How does an antibody grip a patch that is both oily and charged? This site on a sterol carrier protein from Planococcaceae sets helical phenylalanines beside lysines and a loop, so a binder must cover nonpolar rings while accommodating charges and backbone polar groups. All structures and outcomes here are a model's predictions, not experimental measurements.

Target: MSGVAINNLIEKIDQDGSGLRGYKNTIQFEFTDVGETYNVQFLEDKAVVVDEVERAACVVQITSENFEKLVAGELNPQTAFFFGKIKAKGDLSQLLKLSSILDYYQK

Starting antibody Fv: VH: EVQLVQSGAEVKKPGESLRISCKGSGYTFTKSYIEWVRQMPGKGLEWMGDIDSDDSDTNYSPSFQGHVTISADKSISTAYLQWSSLKASDTAMYYCARVDVPNLKLFDYWGQGTLVTVSS VL: DIVMTQTPLSLPVTPGEPASISCKSSQSLLLEGFEIEFLTWYLQKPGQSPQLLIYWVSDRASGVPDRFSGSGSGTDFTLKISRVEAEDVGVYYCQNQLEGLATFGQGTKLEIK

Predicted starting complex, target first:
Amino acid sequence: MSGVAINNLIEKIDQDGSGLRGYKNTIQFEFTDVGETYNVQFLEDKAVVVDEVERAACVVQITSENFEKLVAGELNPQTAFFFGKIKAKGDLSQLLKLSSILDYYQK
Amino acid sequence: EVQLVQSGAEVKKPGESLRISCKGSGYTFTKSYIEWVRQMPGKGLEWMGDIDSDDSDTNYSPSFQGHVTISADKSISTAYLQWSSLKASDTAMYYCARVDVPNLKLFDYWGQGTLVTVSS
Amino acid sequence: DIVMTQTPLSLPVTPGEPASISCKSSQSLLLEGFEIEFLTWYLQKPGQSPQLLIYWVSDRASGVPDRFSGSGSGTDFTLKISRVEAEDVGVYYCQNQLEGLATFGQGTKLEIK
């Protein structure tokens, strides 16, 4: 389910990249329940999954179930970080930017 | 009124199993975490771990990982702390406490405590 | 893990005098972009369960007298009692929670001398 949620988000961004508001960064998602990793490159008006990345701005560790809740707006990123449903390394302010992006594409 | 009611005192021998309980009432149990805290005789408070009452997701202190199991049954608004094999060093007072998730208040209500005595 | 260090560990106070308790965290509780610091104070009176005093650094819990105040940010936090009363005796604990881990300070035993 994790790869479906990520690919679905990327398809929405490809159709309408304005929700990124020029965001350019790479976020690595590590799905701890299934052992999968996705490198999502946000490129201002589009996003892609890349196979390898030298350095992500933020590494997000989350279960696939919690990621689905996050995308659906059922889980607040700040609260999730506080209670340990999201663990993160790198630039933690990127979690707030991710939340803004997800809010735009939850339509 | 919010209440956390814990199971009664226990006297056990090393090697025995034990499960103690914490029942919440007066609020929506699934909108909370239940925290477990150990207090050894004459010592301070030690956080052991917690559980999300809704989905049973758990966090453990590194000091207690693998030594205890935290679980919950949301159908009866109850959280549990369990040992598979008690040690004499487990002799302590054990508290449960609530985190109010919607209001982000940590440990705003505490249970009365469960005294566990483990001796030969 | 974040280590919480309280000072002093023992605090004898004359009734009516002020008291001050320090709590220092091993890393900042103030994260860039996050607005809330989850620094909390509890009182455990003799023979009782702990009770919430102060949450979010400085907000008093319901029923807590205004002689109790909390302050600080980042790594340095303080609990003050403007005029100590006999009912204030007990052990005071600071606590934080971050990334699903909670940590208590060692406790400060406040006594009437």

Numbering runs sequentially along each chain. Binder residues are marked heavy or light; unmarked residues are the target's. Each design is compared with the working design, the best so far, which is initially the starting Fv.

What do heavy D100Y in CDR-H3 and light L39I in CDR-L1 do?

Result: The design is predicted to bind much more weakly, with no reliable pose. Neither original residue steadily touches the target, so contacts do not explain this.

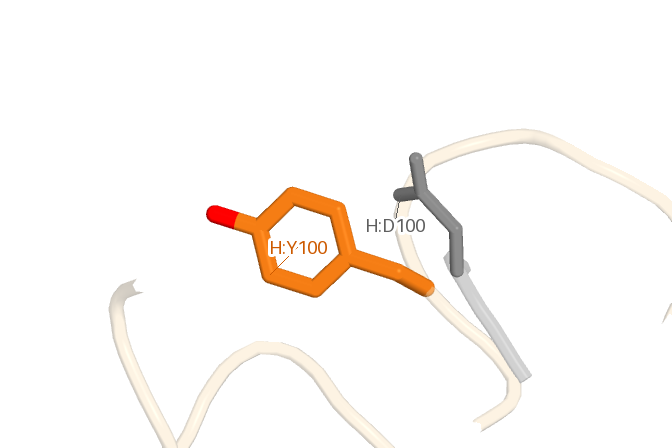
Heavy D100Y, with no target residue near enough to draw; close-ups show old side chains gray, new ones orange and target residues blue. Each close-up shows one of several predicted models, with close polar atoms joined by dashes; the description keeps to bonds found in a majority of the models.

What about heavy D55P and D57R in CDR-H2?

Result: Predicted binding is much weaker, and the pose is uncertain. Heavy D55 originally forms salt bridges with K69 and K85, and heavy D57 with K85. Removing both acids and adding a positive charge plausibly disfavors these lysines.

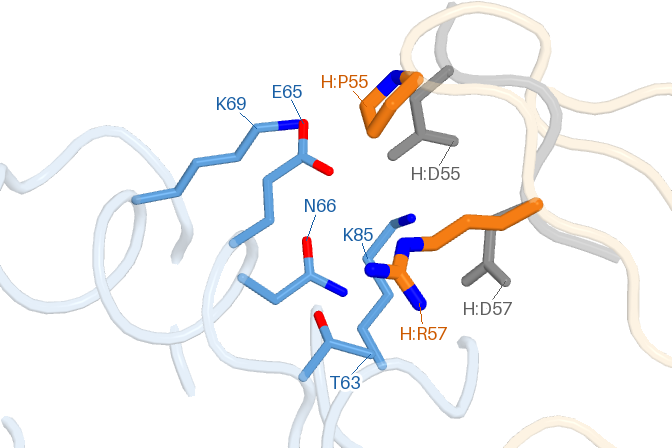
Heavy D55P and D57R overlaid on the earlier pose, near K69 and K85.

How does heavy D55Q fare with light G100Y in CDR-L3?

Result: It is predicted to bind more weakly, without a dependable pose. Glutamine cannot form heavy D55's salt bridges, and tyrosine may crowd the backbone hydrogen bond between light G100 and F82.

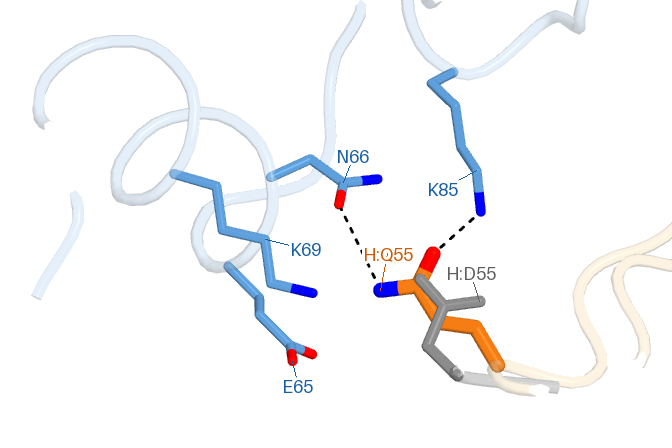
Heavy D55Q near K69 and K85.

What if light G33V in CDR-L1 accompanies light G100L?

Result: The model predicts much weaker binding and settles on no clear pose. Light G33 only grazes L96, while light G100 meets the backbone of F82. Replacing either glycine could cost room or flexibility.

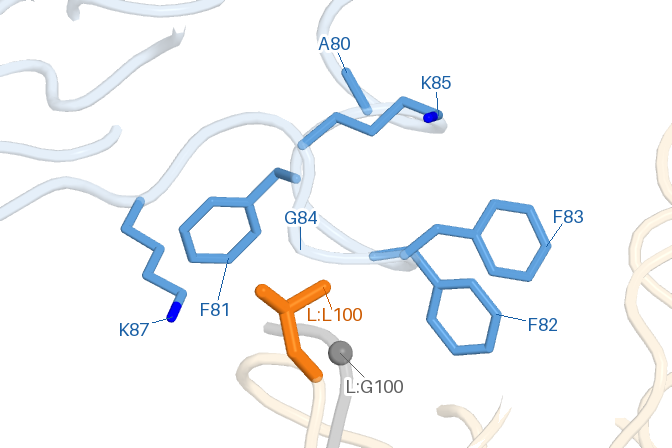
Light G100L overlaid on the earlier pose, near F81, F82 and F83.

What follows from heavy D52S in CDR-H2 and light F38N in CDR-L1?

Result: Predicted binding is about unchanged, and the working design stands. The serine loses the salt bridge to K85, while the asparagine still rests against F82. New contacts may compensate: heavy D54 pairs with K69, heavy Y33 meets K85 and light I36 reaches F82.

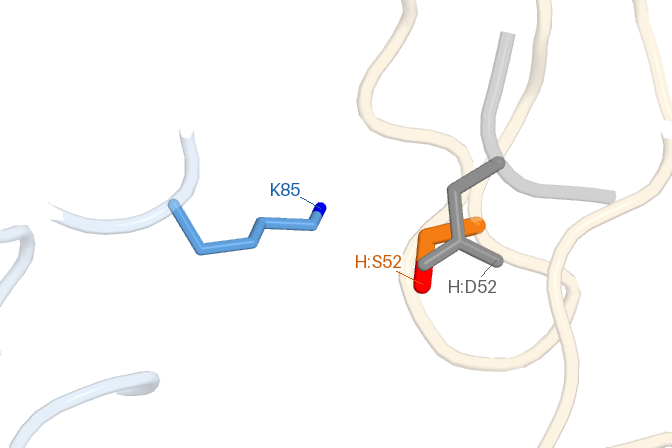
Heavy D52S beside K85.

What is the effect of light L30K in CDR-L1 and light L98I in CDR-L3?

Result: This design is predicted to bind more tightly and becomes the working design. Light 30 makes no steady contact either way. At light 98, leucine touches F81, whereas isoleucine touches both F81 and F82. Branching nearer the backbone may suit these rings, though neither edit is tested alone.

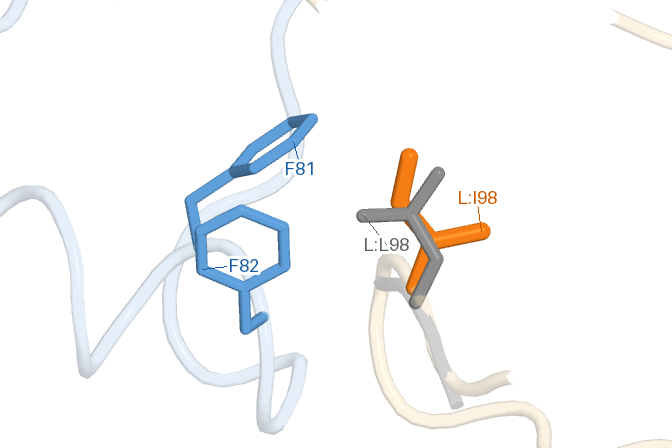
Light L98I beside F81 and F82.

How do heavy P102K in CDR-H3 and light G33A compare?

Result: Predicted binding tightens, and both edits are carried forward. Heavy 102 has no steady contact before or after. Light G33 only brushes S93 and L96, but alanine lies against F81 and L92, and heavy L104 and L106 now reach F82. A methyl group may fill a space too small for the earlier valine.

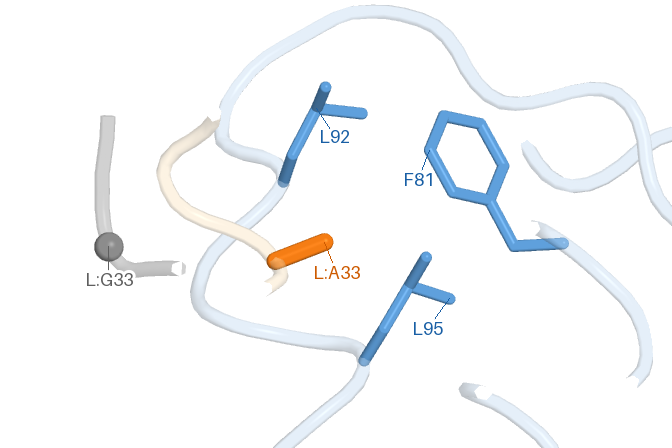
Light G33A near F81, L92 and L95, with the old binder overlaid on the new pose.

What happens with light A33G and I98M?

Result: The design is predicted to bind more weakly. Glycine gives up alanine's contacts with F81 and L92, and methionine keeps F81 but loses F82. Both changes plausibly loosen the nonpolar fit.

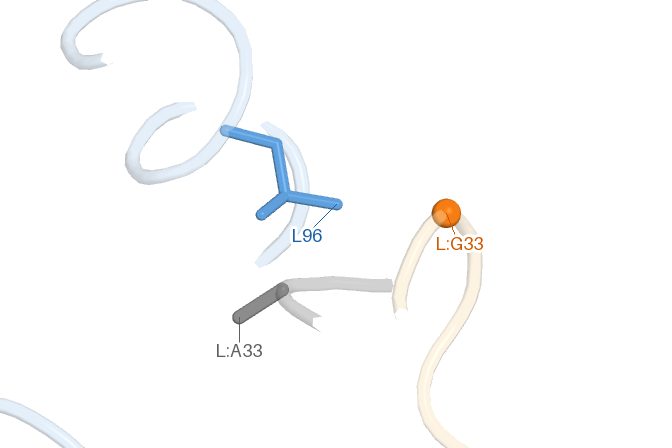
Light A33G near L96, with the old binder overlaid on the new pose.

And with light F34K in CDR-L1 plus light I98V?

Result: Weaker binding is predicted. Light F34 covers Q78, F81 and F82, whereas lysine finds no steady partner. The shorter valine loses F81 and scarcely reaches F82. Less coverage of the rings is a likely cause.

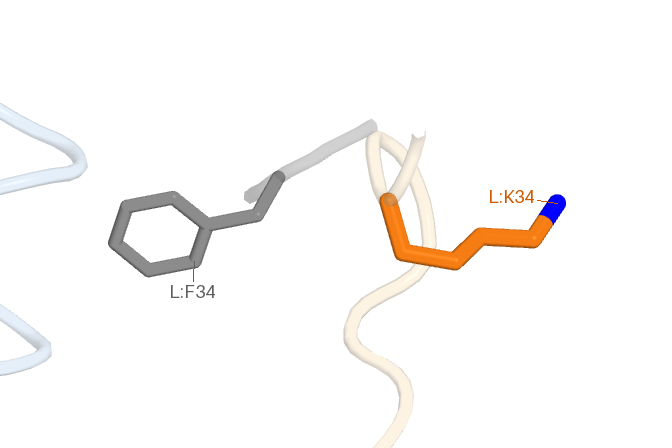
Light F34K, with the old binder overlaid on the new pose and no target residue near enough to draw.

What do heavy D55E and light E99L in CDR-L3 change?

Result: It is predicted to bind more weakly. The longer acid keeps the salt bridge to K69 but loses K85 and approaches the like-charged E65. The leucine still touches F81 and bonds to the backbone of F82, but loses hydrogen bonds with F81 and K87. Either edit could be responsible.

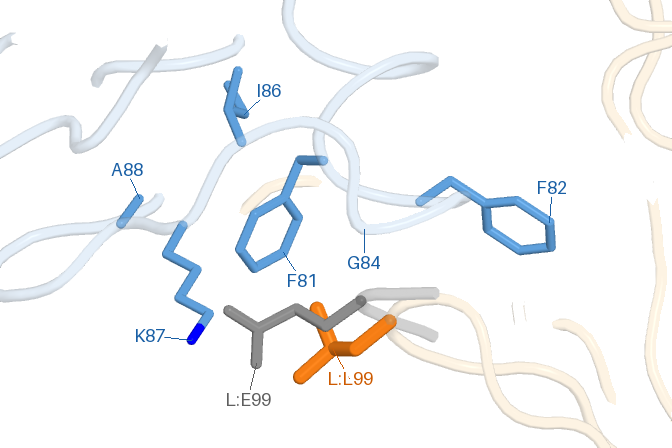
Light E99L near F81, F82 and K87.

How does the model judge heavy D52E with light Q97N in CDR-L3?

Result: It predicts much weaker binding, with no trustworthy pose. Heavy D52 pairs with K85, and light Q97 lies against F82. Both edits preserve chemistry but alter length, suggesting that reach matters for at least one.

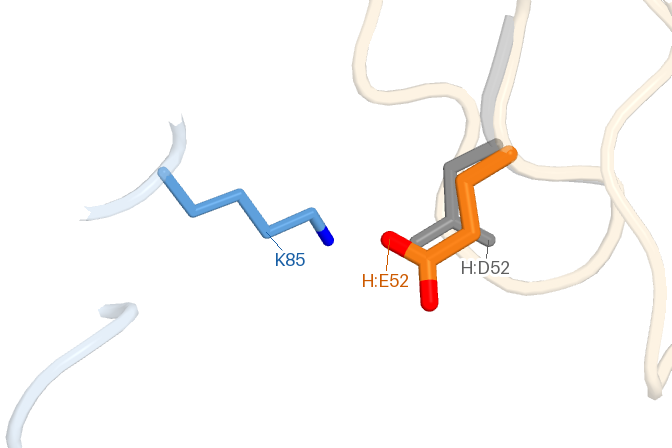
Heavy D52E overlaid on the earlier pose, beside K85.

What comes of heavy D57W and light F34H?

Result: The design is predicted to bind more tightly and becomes the working design. By now heavy D57 only skims N66 and K85. Tryptophan spreads across T63, G84 and K85 and hydrogen-bonds to the backbone of F83. Histidine keeps F81 but loses phenylalanine's contacts with Q78 and F82. The broad indole plausibly supplies the gain, though the edits are not separated.

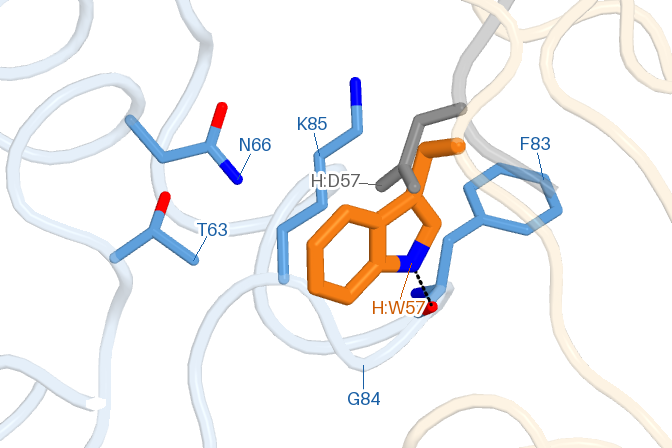
Heavy D57W near T63, F83, G84 and K85.

Where do heavy D55Y and, in CDR-H3, heavy L104M lead?

Result: Predicted binding falls sharply, and the pose is unresolved. Tyrosine removes the charge facing K69 and K85, while flexible methionine may fit F82 and F83 less snugly than leucine.

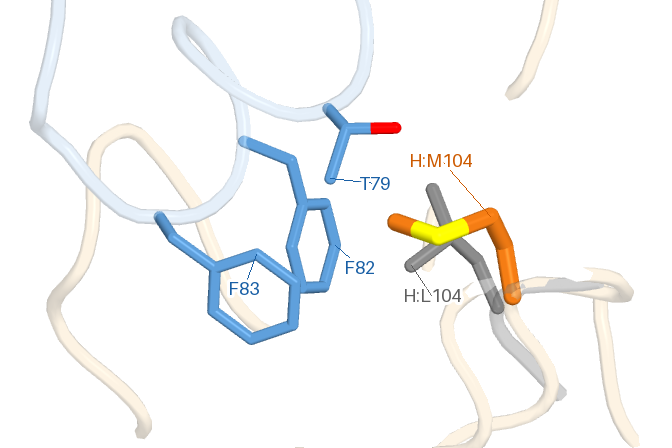
Heavy L104M overlaid on the earlier pose, near T79, F82 and F83.

What about heavy D55A and N59S, both in CDR-H2?

Result: This design is predicted to bind much more weakly and has no convincing pose. Alanine cannot pair with the lysines, and serine may be too short to keep heavy N59's hydrogen bond to the backbone of F83.

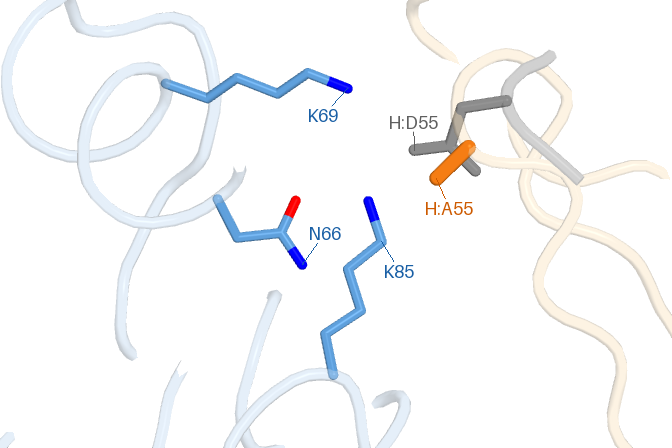
Heavy D55A near N66, K69 and K85.

How do heavy V101Y and L104W in CDR-H3 perform?

Result: The prediction is for weaker binding. Tryptophan adds Q78 and T79 to leucine's contacts with F82 and F83, but tyrosine loses valine's hold on T79 and F83. This loop may not accommodate both large rings.

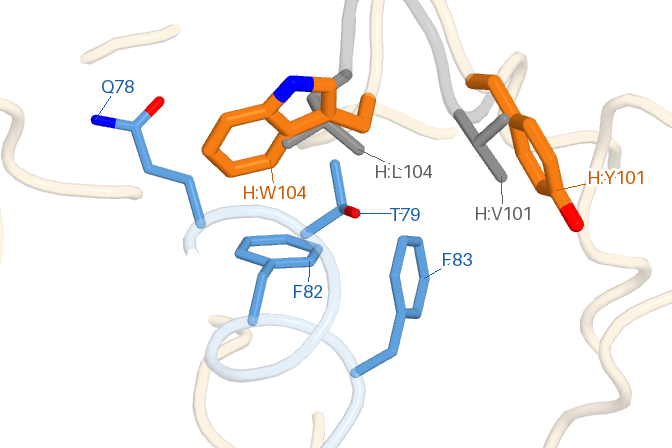
Heavy V101Y and L104W, with Q78, T79, F82 and F83.

What if the CDR-H3 edits are heavy V99Y and L104V?

Result: Much weaker binding is predicted. Tyrosine touches F82 as well as the original F83, but the new valine loses both. Heavy V101 also leaves F83 and light I98 leaves F82, suggesting that the surrounding fit is disturbed.

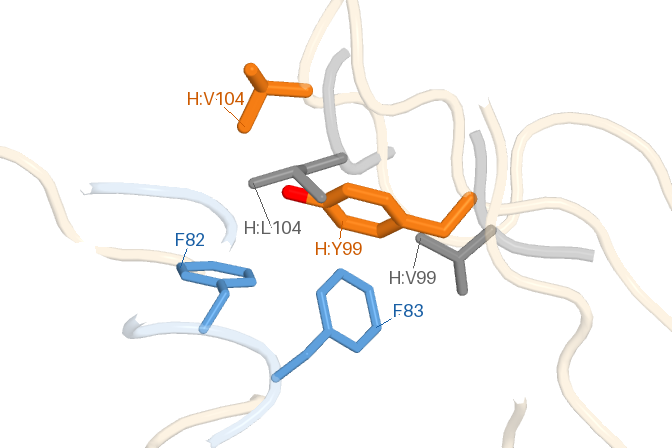
Heavy V99Y and L104V, with F82 and F83.

What do light F38M and G100I produce?

Result: The design is predicted to bind much more weakly. Methionine still touches F82. Isoleucine meets F83 but loses glycine's backbone hydrogen bond with F82. Despite new contacts elsewhere, heavy V101 and L104 lose F83, perhaps displaced by the added bulk.

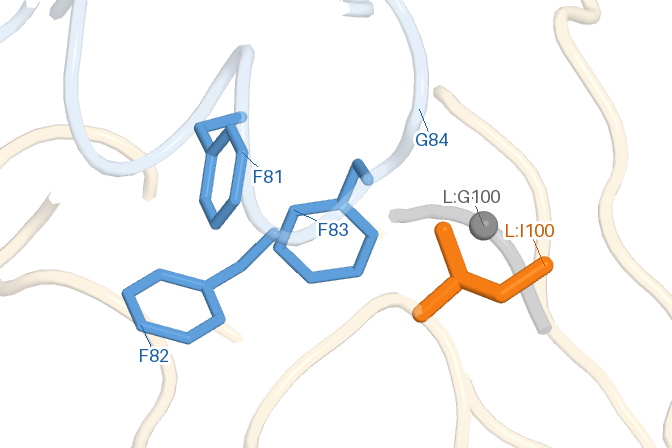
Light G100I near F81, F82, F83 and G84.

How does heavy Y33I in CDR-H1 fare with heavy L104I?

Result: Predicted binding weakens. Both isoleucines keep their predecessors' partners, F83 at heavy 33 and F82 and F83 at heavy 104. However, heavy W57 loses its hydrogen bond and light I98 loses F81 and F82, so the altered shapes may shift the wider interface.

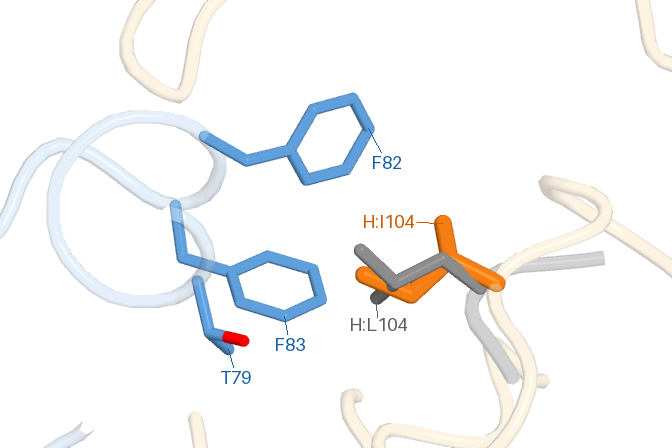
Heavy L104I near T79, F82 and F83.

The best design overall carries heavy D57W and P102K with light L30K, G33A, F34H and L98I. It is predicted to bind much more tightly than the start, with a confidently modelled interface.

Final design: VH: EVQLVQSGAEVKKPGESLRISCKGSGYTFTKSYIEWVRQMPGKGLEWMGDIDSDDSWTNYSPSFQGHVTISADKSISTAYLQWSSLKASDTAMYYCARVDVKNLKLFDYWGQGTLVTVSS VL: DIVMTQTPLSLPVTPGEPASISCKSSQSLKLEAHEIEFLTWYLQKPGQSPQLLIYWVSDRASGVPDRFSGSGSGTDFTLKISRVEAEDVGVYYCQNQIEGLATFGQGTKLEIK

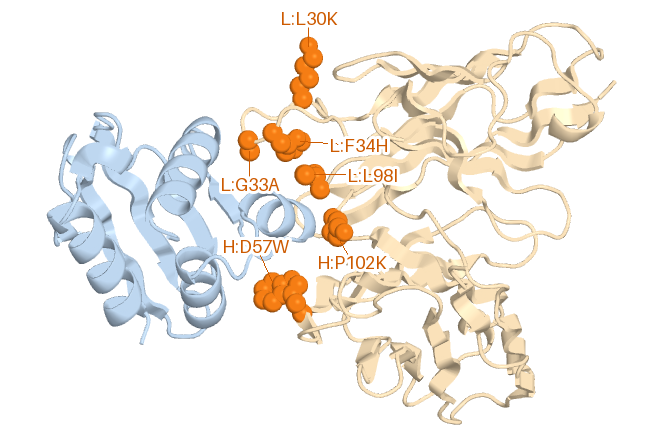
The final complex, with the target pale blue, the binder pale orange and changed side chains as orange spheres.

The predictions favor a closely fitted cover over F81, F82 and F83, although paired edits leave each position's role an inference. F81 takes a small alanine at light 33, a ring at light 34 and isoleucine at light 98, which also reaches F82. Heavy L104 spans F82 and F83, and heavy Y33, V99 and V101 add nonpolar contact with F83.

Around this core, the predictions favor a short acid at heavy 55 for K69 and K85, supported by heavy D52, and tryptophan at heavy 57 along the target's loop. Heavy N59 and light E99 and G100 supply hydrogen bonds to the target's backbone. They argue against replacing heavy D55 or L104, putting bulk at light 100, or enlarging heavy V99 and V101 to aromatics.